# Substitutions in a minibinder against TrmO

The target is the tRNA (N6-threonylcarbamoyladenosine(37)-N6)-methyltransferase TrmO from Desulfarculus, possibly a single domain of it.

Target sequence: MEPIGVIHSGLSDTSQAPRQGREAGLLAQIEIFPPWRPGLEGLAPGRWLWVIYHFHLAGPPKLKVHPRRDPSRPLTGVFNTRSPRRPNPLALCLVRLEEVQDGLLTVRGLEAVEGTPVIDIKPYIPRLDQPGEDEA

Starting minibinder: GVTAEDVEEMREIMREFIEDAGLEEVAAEFAEQAKNIGTLRELRAFARELADSQESERVRLIILEARAYAFHEYGDEFPDDN

A model of the two together, with the target as the first chain:
Amino acid sequence: MEPIGVIHSGLSDTSQAPRQGREAGLLAQIEIFPPWRPGLEGLAPGRWLWVIYHFHLAGPPKLKVHPRRDPSRPLTGVFNTRSPRRPNPLALCLVRLEEVQDGLLTVRGLEAVEGTPVIDIKPYIPRLDQPGEDEA
Amino acid sequence: GVTAEDVEEMREIMREFIEDAGLEEVAAEFAEQAKNIGTLRELRAFARELADSQESERVRLIILEARAYAFHEYGDEFPDDN
Repeated sequence: MEPIGVIHSGLSDTSQAPRQGREAGLLAQIEIFPPWRPGLEGLAPGRWLWVIYHFHLAGPPKLKVHPRRDPSRPLTGVFNTRSPRRPNPLALCLVRLEEVQDGLLTVRGLEAVEGTPVIDIKPYIPRLDQPGEDEA
Repeated sequence: GVTAEDVEEMREIMREFIEDAGLEEVAAEFAEQAKNIGTLRELRAFARELADSQESERVRLIILEARAYAFHEYGDEFPDDN
């Protein structure tokens, strides 16, 4: 699985942005590598995007874990957790697209270190991506 | 809002990431120095300070990755009320 791009962080001071996810003031840029830039056709500012990127500095896999390292919690399989101790520690992050120019996406709500590999980008589709909100 | 238990949980998530990346001594230092931090904003800032104090770029990046992971995967469970 090859990255399609890389994250450039540091557009905002994260020490002053305590909010998380798409509502944080965190700005970052995603550089899409030249072979894949035609795939950006039709993206426009104001869209919500899923970004799939790699926690490439995470430790080795551990297929069964105690949630939150609490031994009083039942041991469970890693795929039933959000632990990064997985064979492919991918993040799934919802971001607001602020700007697209020359293969560079400026996004809000992305928290990752400089140089983080981007695996894929998909549009957010509320009808498909929000299961069961009406069940409450 | 964000409770003391929420901050403690986030601290442990970050400590665990650092330890699992092979940095047992750094994880212990993180836990000891962060044990009395009472807000997520302070915790985020402390992780950056600890990372920037490291001589190794690899260690620095692992601490920053721990912060990025924790706030990405768990941050939406703790609404910002600072």

Every structure and binding outcome here is a computer prediction, not a lab measurement.

1. The binder's His72, in helix 4, rests against the target's Phe55, Ala91 and Cys93 and hydrogen-bonds to the Leu92 backbone. Is predicted binding diminished in the His72Asn mutant? Result: No, it is about the same, and the starting design remains the running best. Of those contacts, Asn72 keeps only Cys93, while binder Glu73 now reaches Phe55. The ring seems dispensable here.

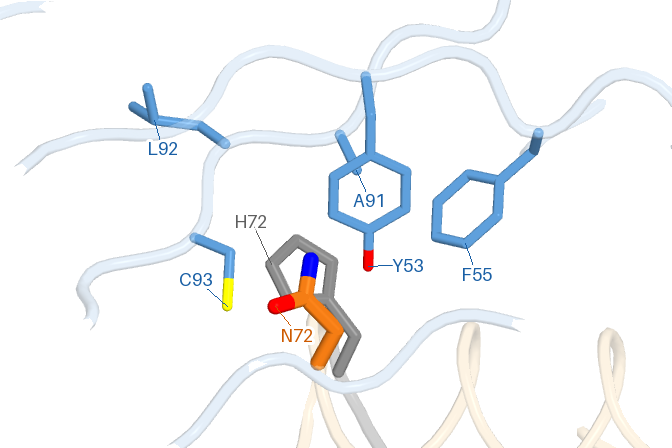
His72Asn beside target Phe55, Ala91, Leu92 and Cys93, with the old side chain gray, the new one orange and target residues blue. The close-ups each come from a single predicted structure, whose polar contacts are dashed; the description keeps to bonds found in a majority of the models.

2. Binder Glu65, in helix 4, lies against target Phe55, Leu57 and Val113 and hydrogen-bonds to the backbone of His56 and Leu57. How should Glu65Pro rank against the running best in predicted binding? Result: Far below it. No reliable bound arrangement emerges. Proline cannot make those hydrogen bonds and probably distorts the helix as well.

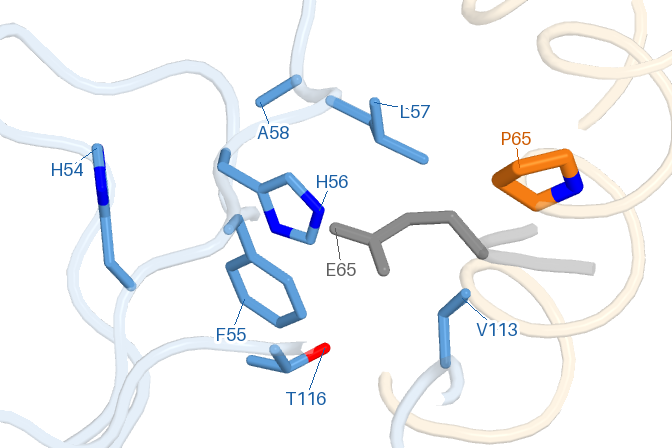
Glu65Pro with target Phe55, His56, Leu57 and Val113.

3. Binder Gly75, in the loop after helix 4, has no consistent contact with the target. Would Gly75Pro be expected to loosen the binder's grip? Result: No, the modelled grip tightens, and this mutant becomes the running best. Pro75 meets target Arg22 and the binder shifts. Its Tyr69 gains a hydrogen bond to the target's Ser83 backbone, while its His72 lets go of Leu92 and Cys93. Proline may help both by adding contact and by stiffening a flexible loop.

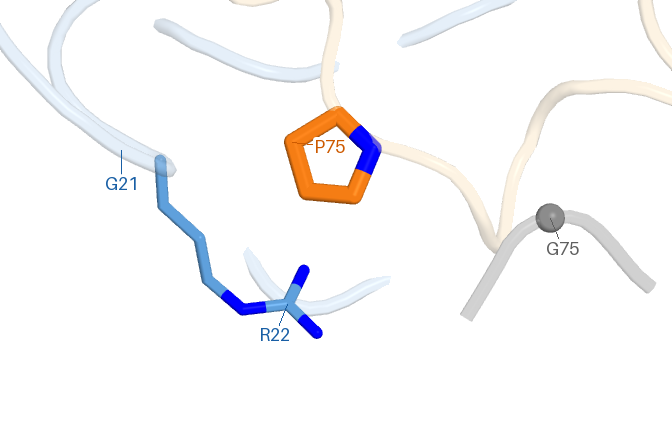
Gly75Pro near target Gly21 and Arg22, with the old binder overlaid on the new pose.

4. Binder Asp20, in helix 1, forms salt bridges with target Arg69 and Arg85. Is predicted binding gained or reduced with Asp20Gln? Result: Greatly reduced. Gln20 still touches Arg85, but the salt bridges are gone, and binder Glu16 switches from Arg69 to Arg85. Either the lost charge or the longer side chain could be responsible; this mutant does not separate them.

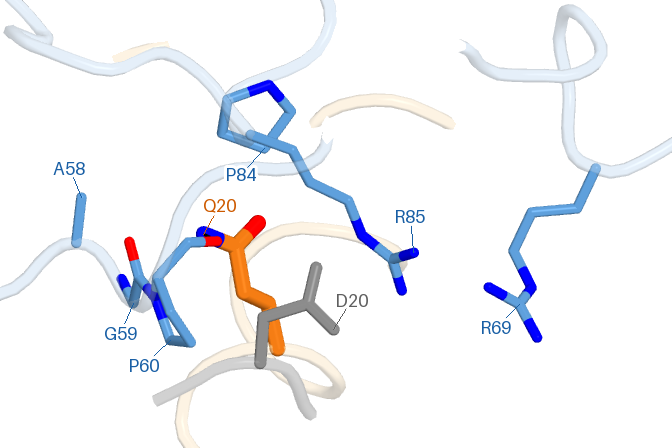
Asp20Gln with target Gly59, Pro60, Arg69 and Arg85.

5. In the running best, binder His72 touches target Phe55 and Ala91. Does His72Tyr help or hurt predicted binding? Result: It hurts badly. The mutant finds no dependable position on the target. Since the smaller asparagine was tolerated, the likely trouble is that tyrosine is too large for the space against these target strands.

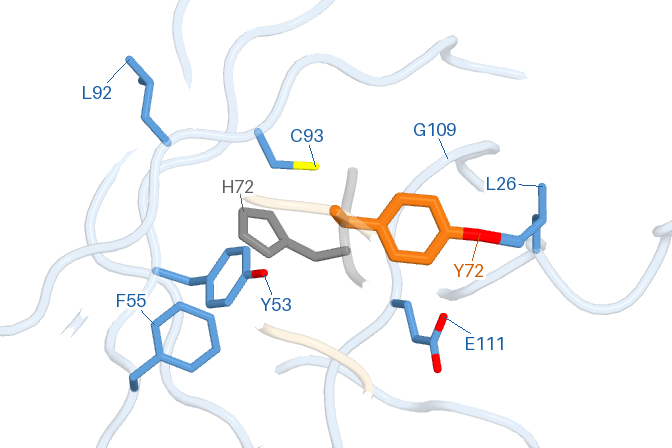
His72Tyr among target Tyr53, Phe55, Leu92 and Cys93.

6. Binder Tyr69, in helix 4, nestles against target Phe55, Ser83 and Pro84 and hydrogen-bonds to the backbone of Arg82 and Ser83. Going by predicted binding, is Tyr69Arg one to keep or toss? Result: Toss; it is far worse. The complex can no longer be modelled with confidence. Tyrosine offers both a flat ring and a hydroxyl, whereas arginine probably fits poorly and brings positive charge to an arginine-rich target loop.

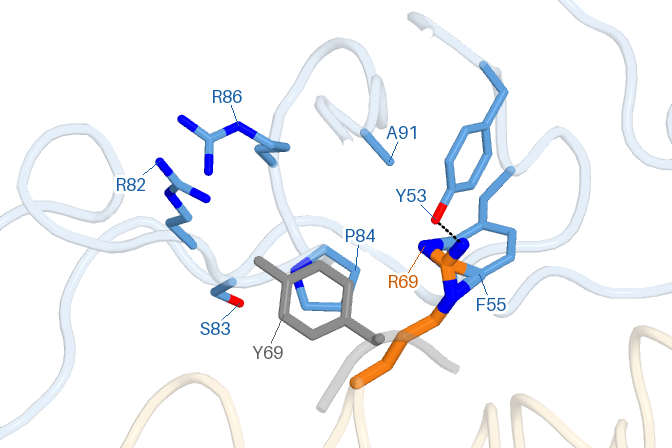
Tyr69Arg with target Phe55, Arg82, Ser83, Pro84 and Arg86.

7. Binder Glu16, in helix 1, forms a salt bridge with target Arg69, hydrogen-bonds to Ser83 and touches Pro84 and Arg85. Does Glu16Arg diminish computed binding? Result: Yes, severely. No trustworthy binding mode remains. Reversing the charge between target arginines plausibly turns attraction into repulsion.

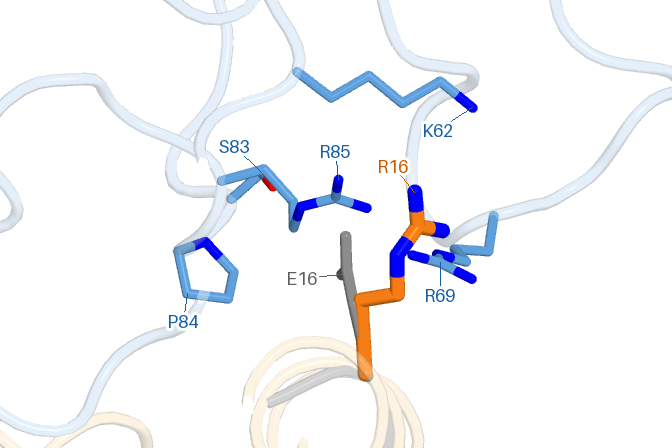
Glu16Arg overlaid on the earlier design's pose, near target Arg69, Ser83, Pro84 and Arg85.

8. Binder Ile62, in helix 4, leans on target Leu57. Where does Ile62Ala rank against the running best in predicted binding? Result: Far below. Alanine only grazes Leu57. The branched side chain probably supplies important hydrophobic contact, and may also brace the binder's own helices.

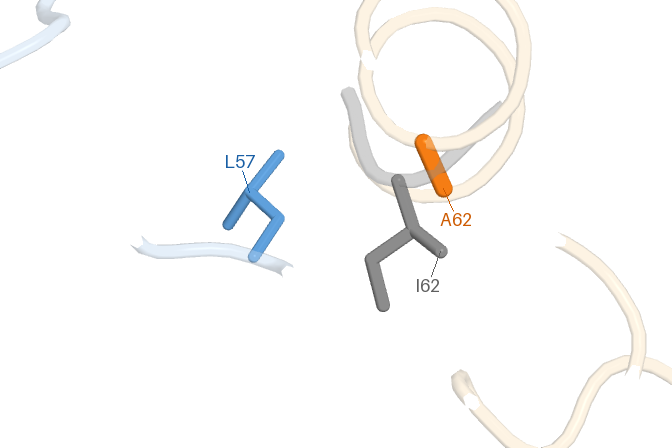
Ile62Ala beside target Leu57.

9. Binder Ala21, in helix 1, just brushes target Leu57 and Gly59. Would the Ala21Ser mutant be expected to lose grip? Result: Yes, its modelled grip loosens sharply. Ser21 gains a hydrogen bond to the Leu57 backbone, but the binder's Glu9 and Glu16 lose their salt bridges to target Arg68 and Arg69. The new bond may pull helix 1 out of its better alignment.

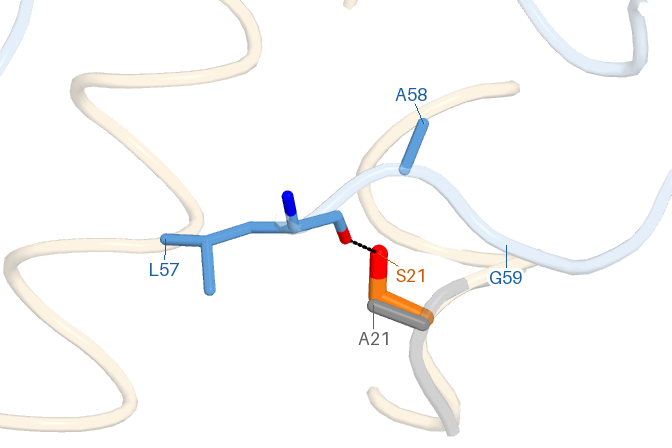
Ala21Ser with target Leu57, Ala58 and Gly59.

10. Binder Glu65 still sits against target Phe55, Leu57 and Val113, bonded to the backbone of His56 and Leu57. Is computed binding gained or reduced with Glu65Gln? Result: Gained, and the running best is now Gly75Pro + Glu65Gln. Glutamine keeps all those contacts and adds a hydrogen bond to His56. Its amide can both donate and accept hydrogen bonds, and a neutral group is probably easier to bury among hydrophobic neighbors than a carboxylate.

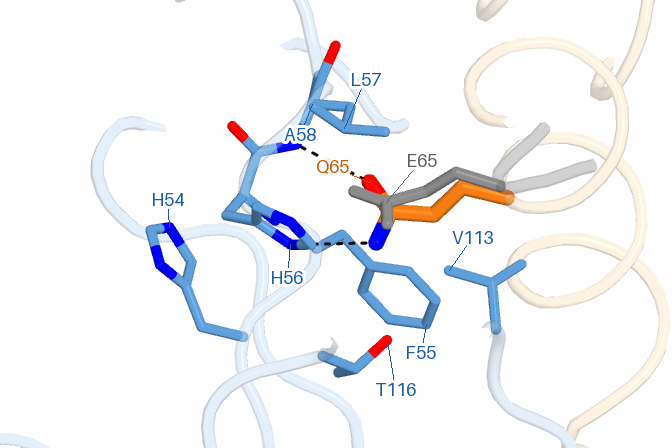
Glu65Gln with target Phe55, His56, Leu57 and Val113.

11. Binder Arg44, in helix 3, makes a salt bridge with target Glu111. Is Arg44Leu predicted to help or hurt? Result: It hurts. Leu44 makes no lasting contact with the target, and binder His72 also loses touch with Glu111. Some contacts form elsewhere, but they apparently do not make up for the missing charge pair.

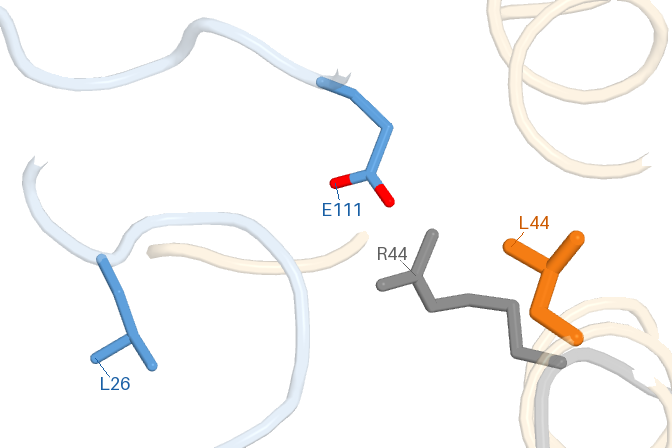
Arg44Leu near target Leu26 and Glu111.

12. Binder Leu61, in helix 4, only skims target Leu57, Val113 and Glu114. On predicted binding, should Leu61Trp be kept or tossed? Result: Tossed; it is much worse. Trp61 presses against His56 and Leu57 and hydrogen-bonds to the Glu114 backbone, but the binder shifts and its Glu16 loses the hydrogen bond to target Ser83. The bulky ring seems to win local contacts at the expense of the overall fit.

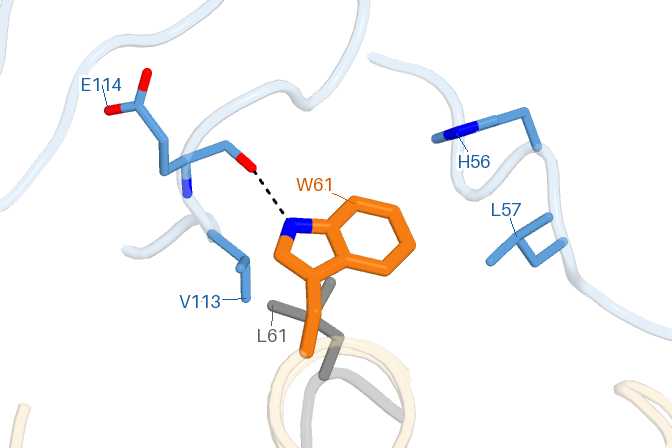
Leu61Trp with target His56, Leu57, Val113 and Glu114.

13. Binder His72 now contacts target Phe55, Ala91 and Glu111. Is predicted binding diminished by His72Met? Result: Yes, it is diminished. Met72 keeps Phe55 and Ala91 and trades Glu111 for Cys93, while binder Phe71 also leaves Glu111. Taken with the asparagine and tyrosine mutants, this suggests that the site favors a compact polar side chain.

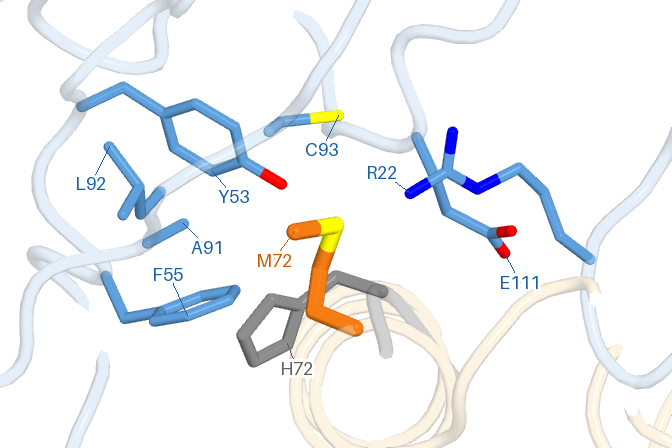
His72Met among target Phe55, Ala91, Cys93 and Glu111.

14. Binder Phe17, in helix 1, fits against target Phe55, Leu57, Ala58 and Pro84. How does Phe17Val compare with the running best in predicted binding? Result: It ranks far lower. Its placement on the target becomes uncertain. Valine is hydrophobic too, but is probably too short to span this patch as the aromatic ring does.

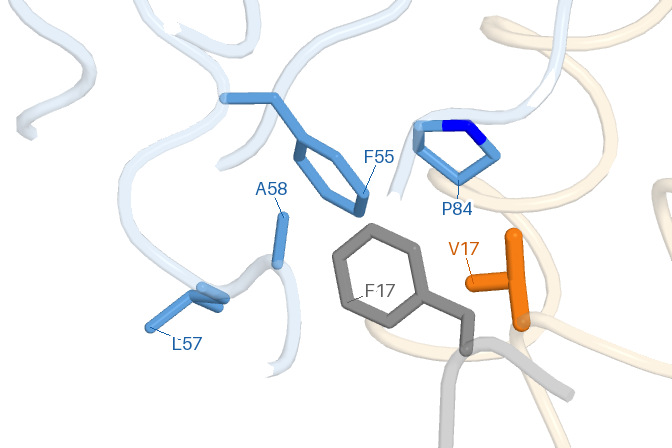
Phe17Val with target Phe55, Leu57, Ala58 and Pro84.

15. Binder Glu16 still touches target Arg69, Pro84 and Arg85 and hydrogen-bonds to Ser83, though it now lacks the Arg69 salt bridge. Would Glu16Arg be expected to lose grip in this background? Result: Yes, the predicted loss is again large. No credible complex forms. Even with no salt bridge to break, a long, positive side chain appears to clash with these basic surroundings.

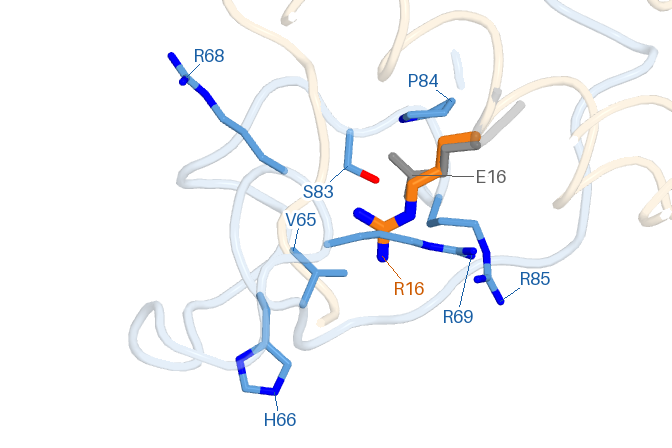
Glu16Arg overlaid on the earlier design's pose, near target Arg68, Arg69, Ser83, Pro84 and Arg85.

16. Binder Asp80, in the C-terminal tail, has no regular partner on the target. Is predicted binding gained or reduced with Asp80Ser? Result: Neither; it is essentially unchanged, so the substitution is not carried forward. Ser80 makes only glancing contact with target Ala24, Gly25 and Leu26, suggesting that this position contributes little.

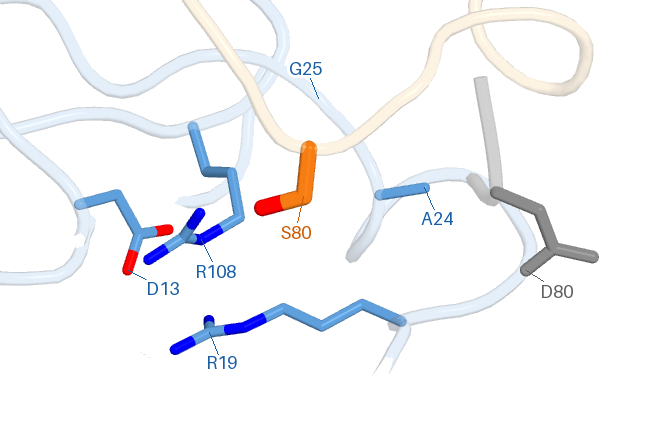
Asp80Ser near target Arg19, Ala24 and Gly25, with the old binder overlaid on the new pose.

17. Binder Asp20 still pairs with target Arg69 and Arg85. Does Asp20Gly help or hurt computed binding? Result: It helps, and Asp20Gly joins the running best. Gly20 gives up the salt bridges and comes only faintly into contact with target Gly59, Pro60 and Arg85, so the contacts do not explain the gain. Lost charge alone now looks a poor explanation for the glutamine result. Space may be tight here, favoring the smallest residue, although the two substitutions were made in different backgrounds.

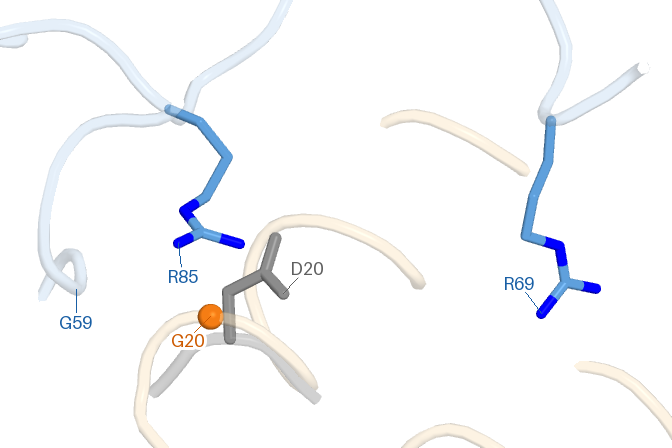
Asp20Gly with target Gly59, Arg69 and Arg85.

18. Binder Leu61 lies just within reach of target Leu57 and Val113. For predicted binding, is Leu61Met a keep or a toss? Result: Either; it makes little difference, and leucine stays. Met61 settles against Val113 and Glu114. A flexible side chain of similar size apparently fits where the large, rigid tryptophan did not, but its added contact brings no clear benefit.

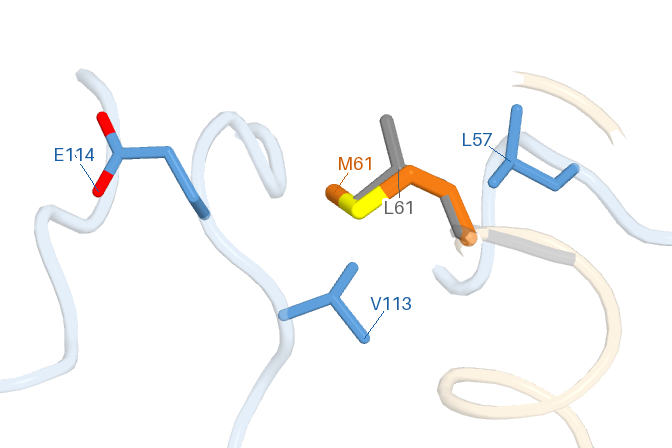
Leu61Met with target Leu57, Val113 and Glu114.

19. Binder Phe71, in helix 4, rests on target Glu111. Is modelled binding diminished in the Phe71Leu mutant? Result: No, it holds about level, and phenylalanine is retained. The binder shifts and Leu71 keeps only a light touch on Glu111, so the ring's contact is probably minor.

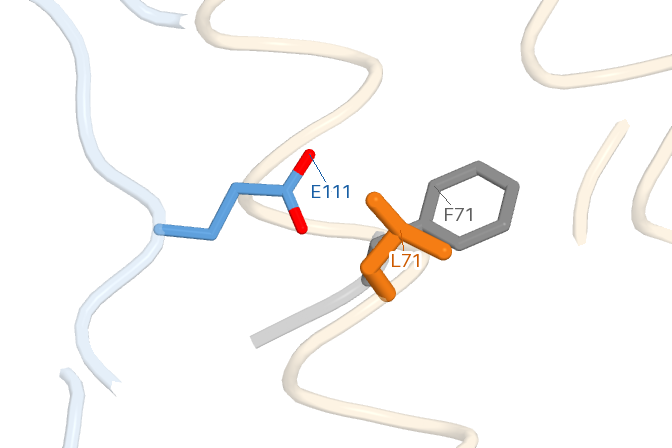
Phe71Leu beside target Glu111.

The best design overall is Asp20Gly + Glu65Gln + Gly75Pro. Its predicted binding is far better than the starting design's, and its interface is modelled with confidence.

Final sequence: GVTAEDVEEMREIMREFIEGAGLEEVAAEFAEQAKNIGTLRELRAFARELADSQESERVRLIILQARAYAFHEYPDEFPDDN

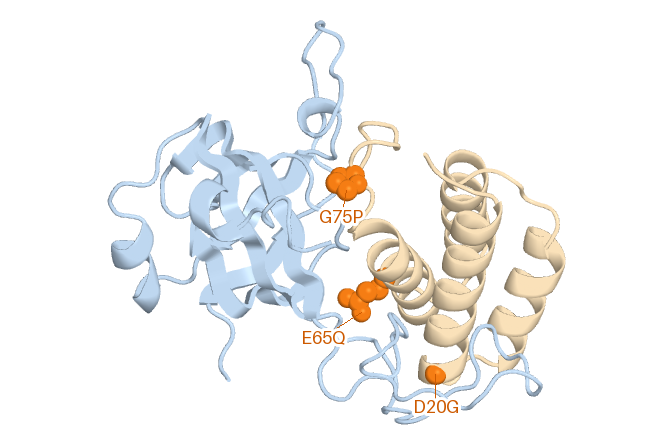
The whole final complex, with the target pale blue, the binder pale orange and the substituted positions as orange spheres.

So what does this target want from a binder? The predictions favor a hydrophobic center built around the target's Phe55, Leu57 and Pro84. Binder Phe17 and Tyr69 cover it with aromatic rings, Tyr69 also bonding to the backbone of target Arg82 and Ser83, and binder Ile62 adds bulk against Leu57. At binder position 65, they favor a neutral glutamine that can hydrogen-bond to target His56 and Leu57.

Around that center, they favor complementary charge: binder Glu16 beside target Ser83 and Arg85, and binder Arg44 opposite target Glu111. The final model also pairs binder Glu5 and Glu9 with target Arg68, Glu73 with Arg82 and Arg67 with Glu111, though those binder positions are untested. Elsewhere on the binder, the preferences are glycine at 20, alanine at 21, a compact polar residue at 72 and proline in the loop at 75. Positions 71 and 80 tolerate the changes tried.

The predictions argue against arginine at binder positions 16 and 69, proline at 65, smaller side chains at 17 and 62, glutamine at 20, methionine at 72 and oversized rings at 61 and 72. They also warn against judging a substitution by its new contacts alone, since both Ala21Ser and Leu61Trp add a hydrogen bond and still rank far lower.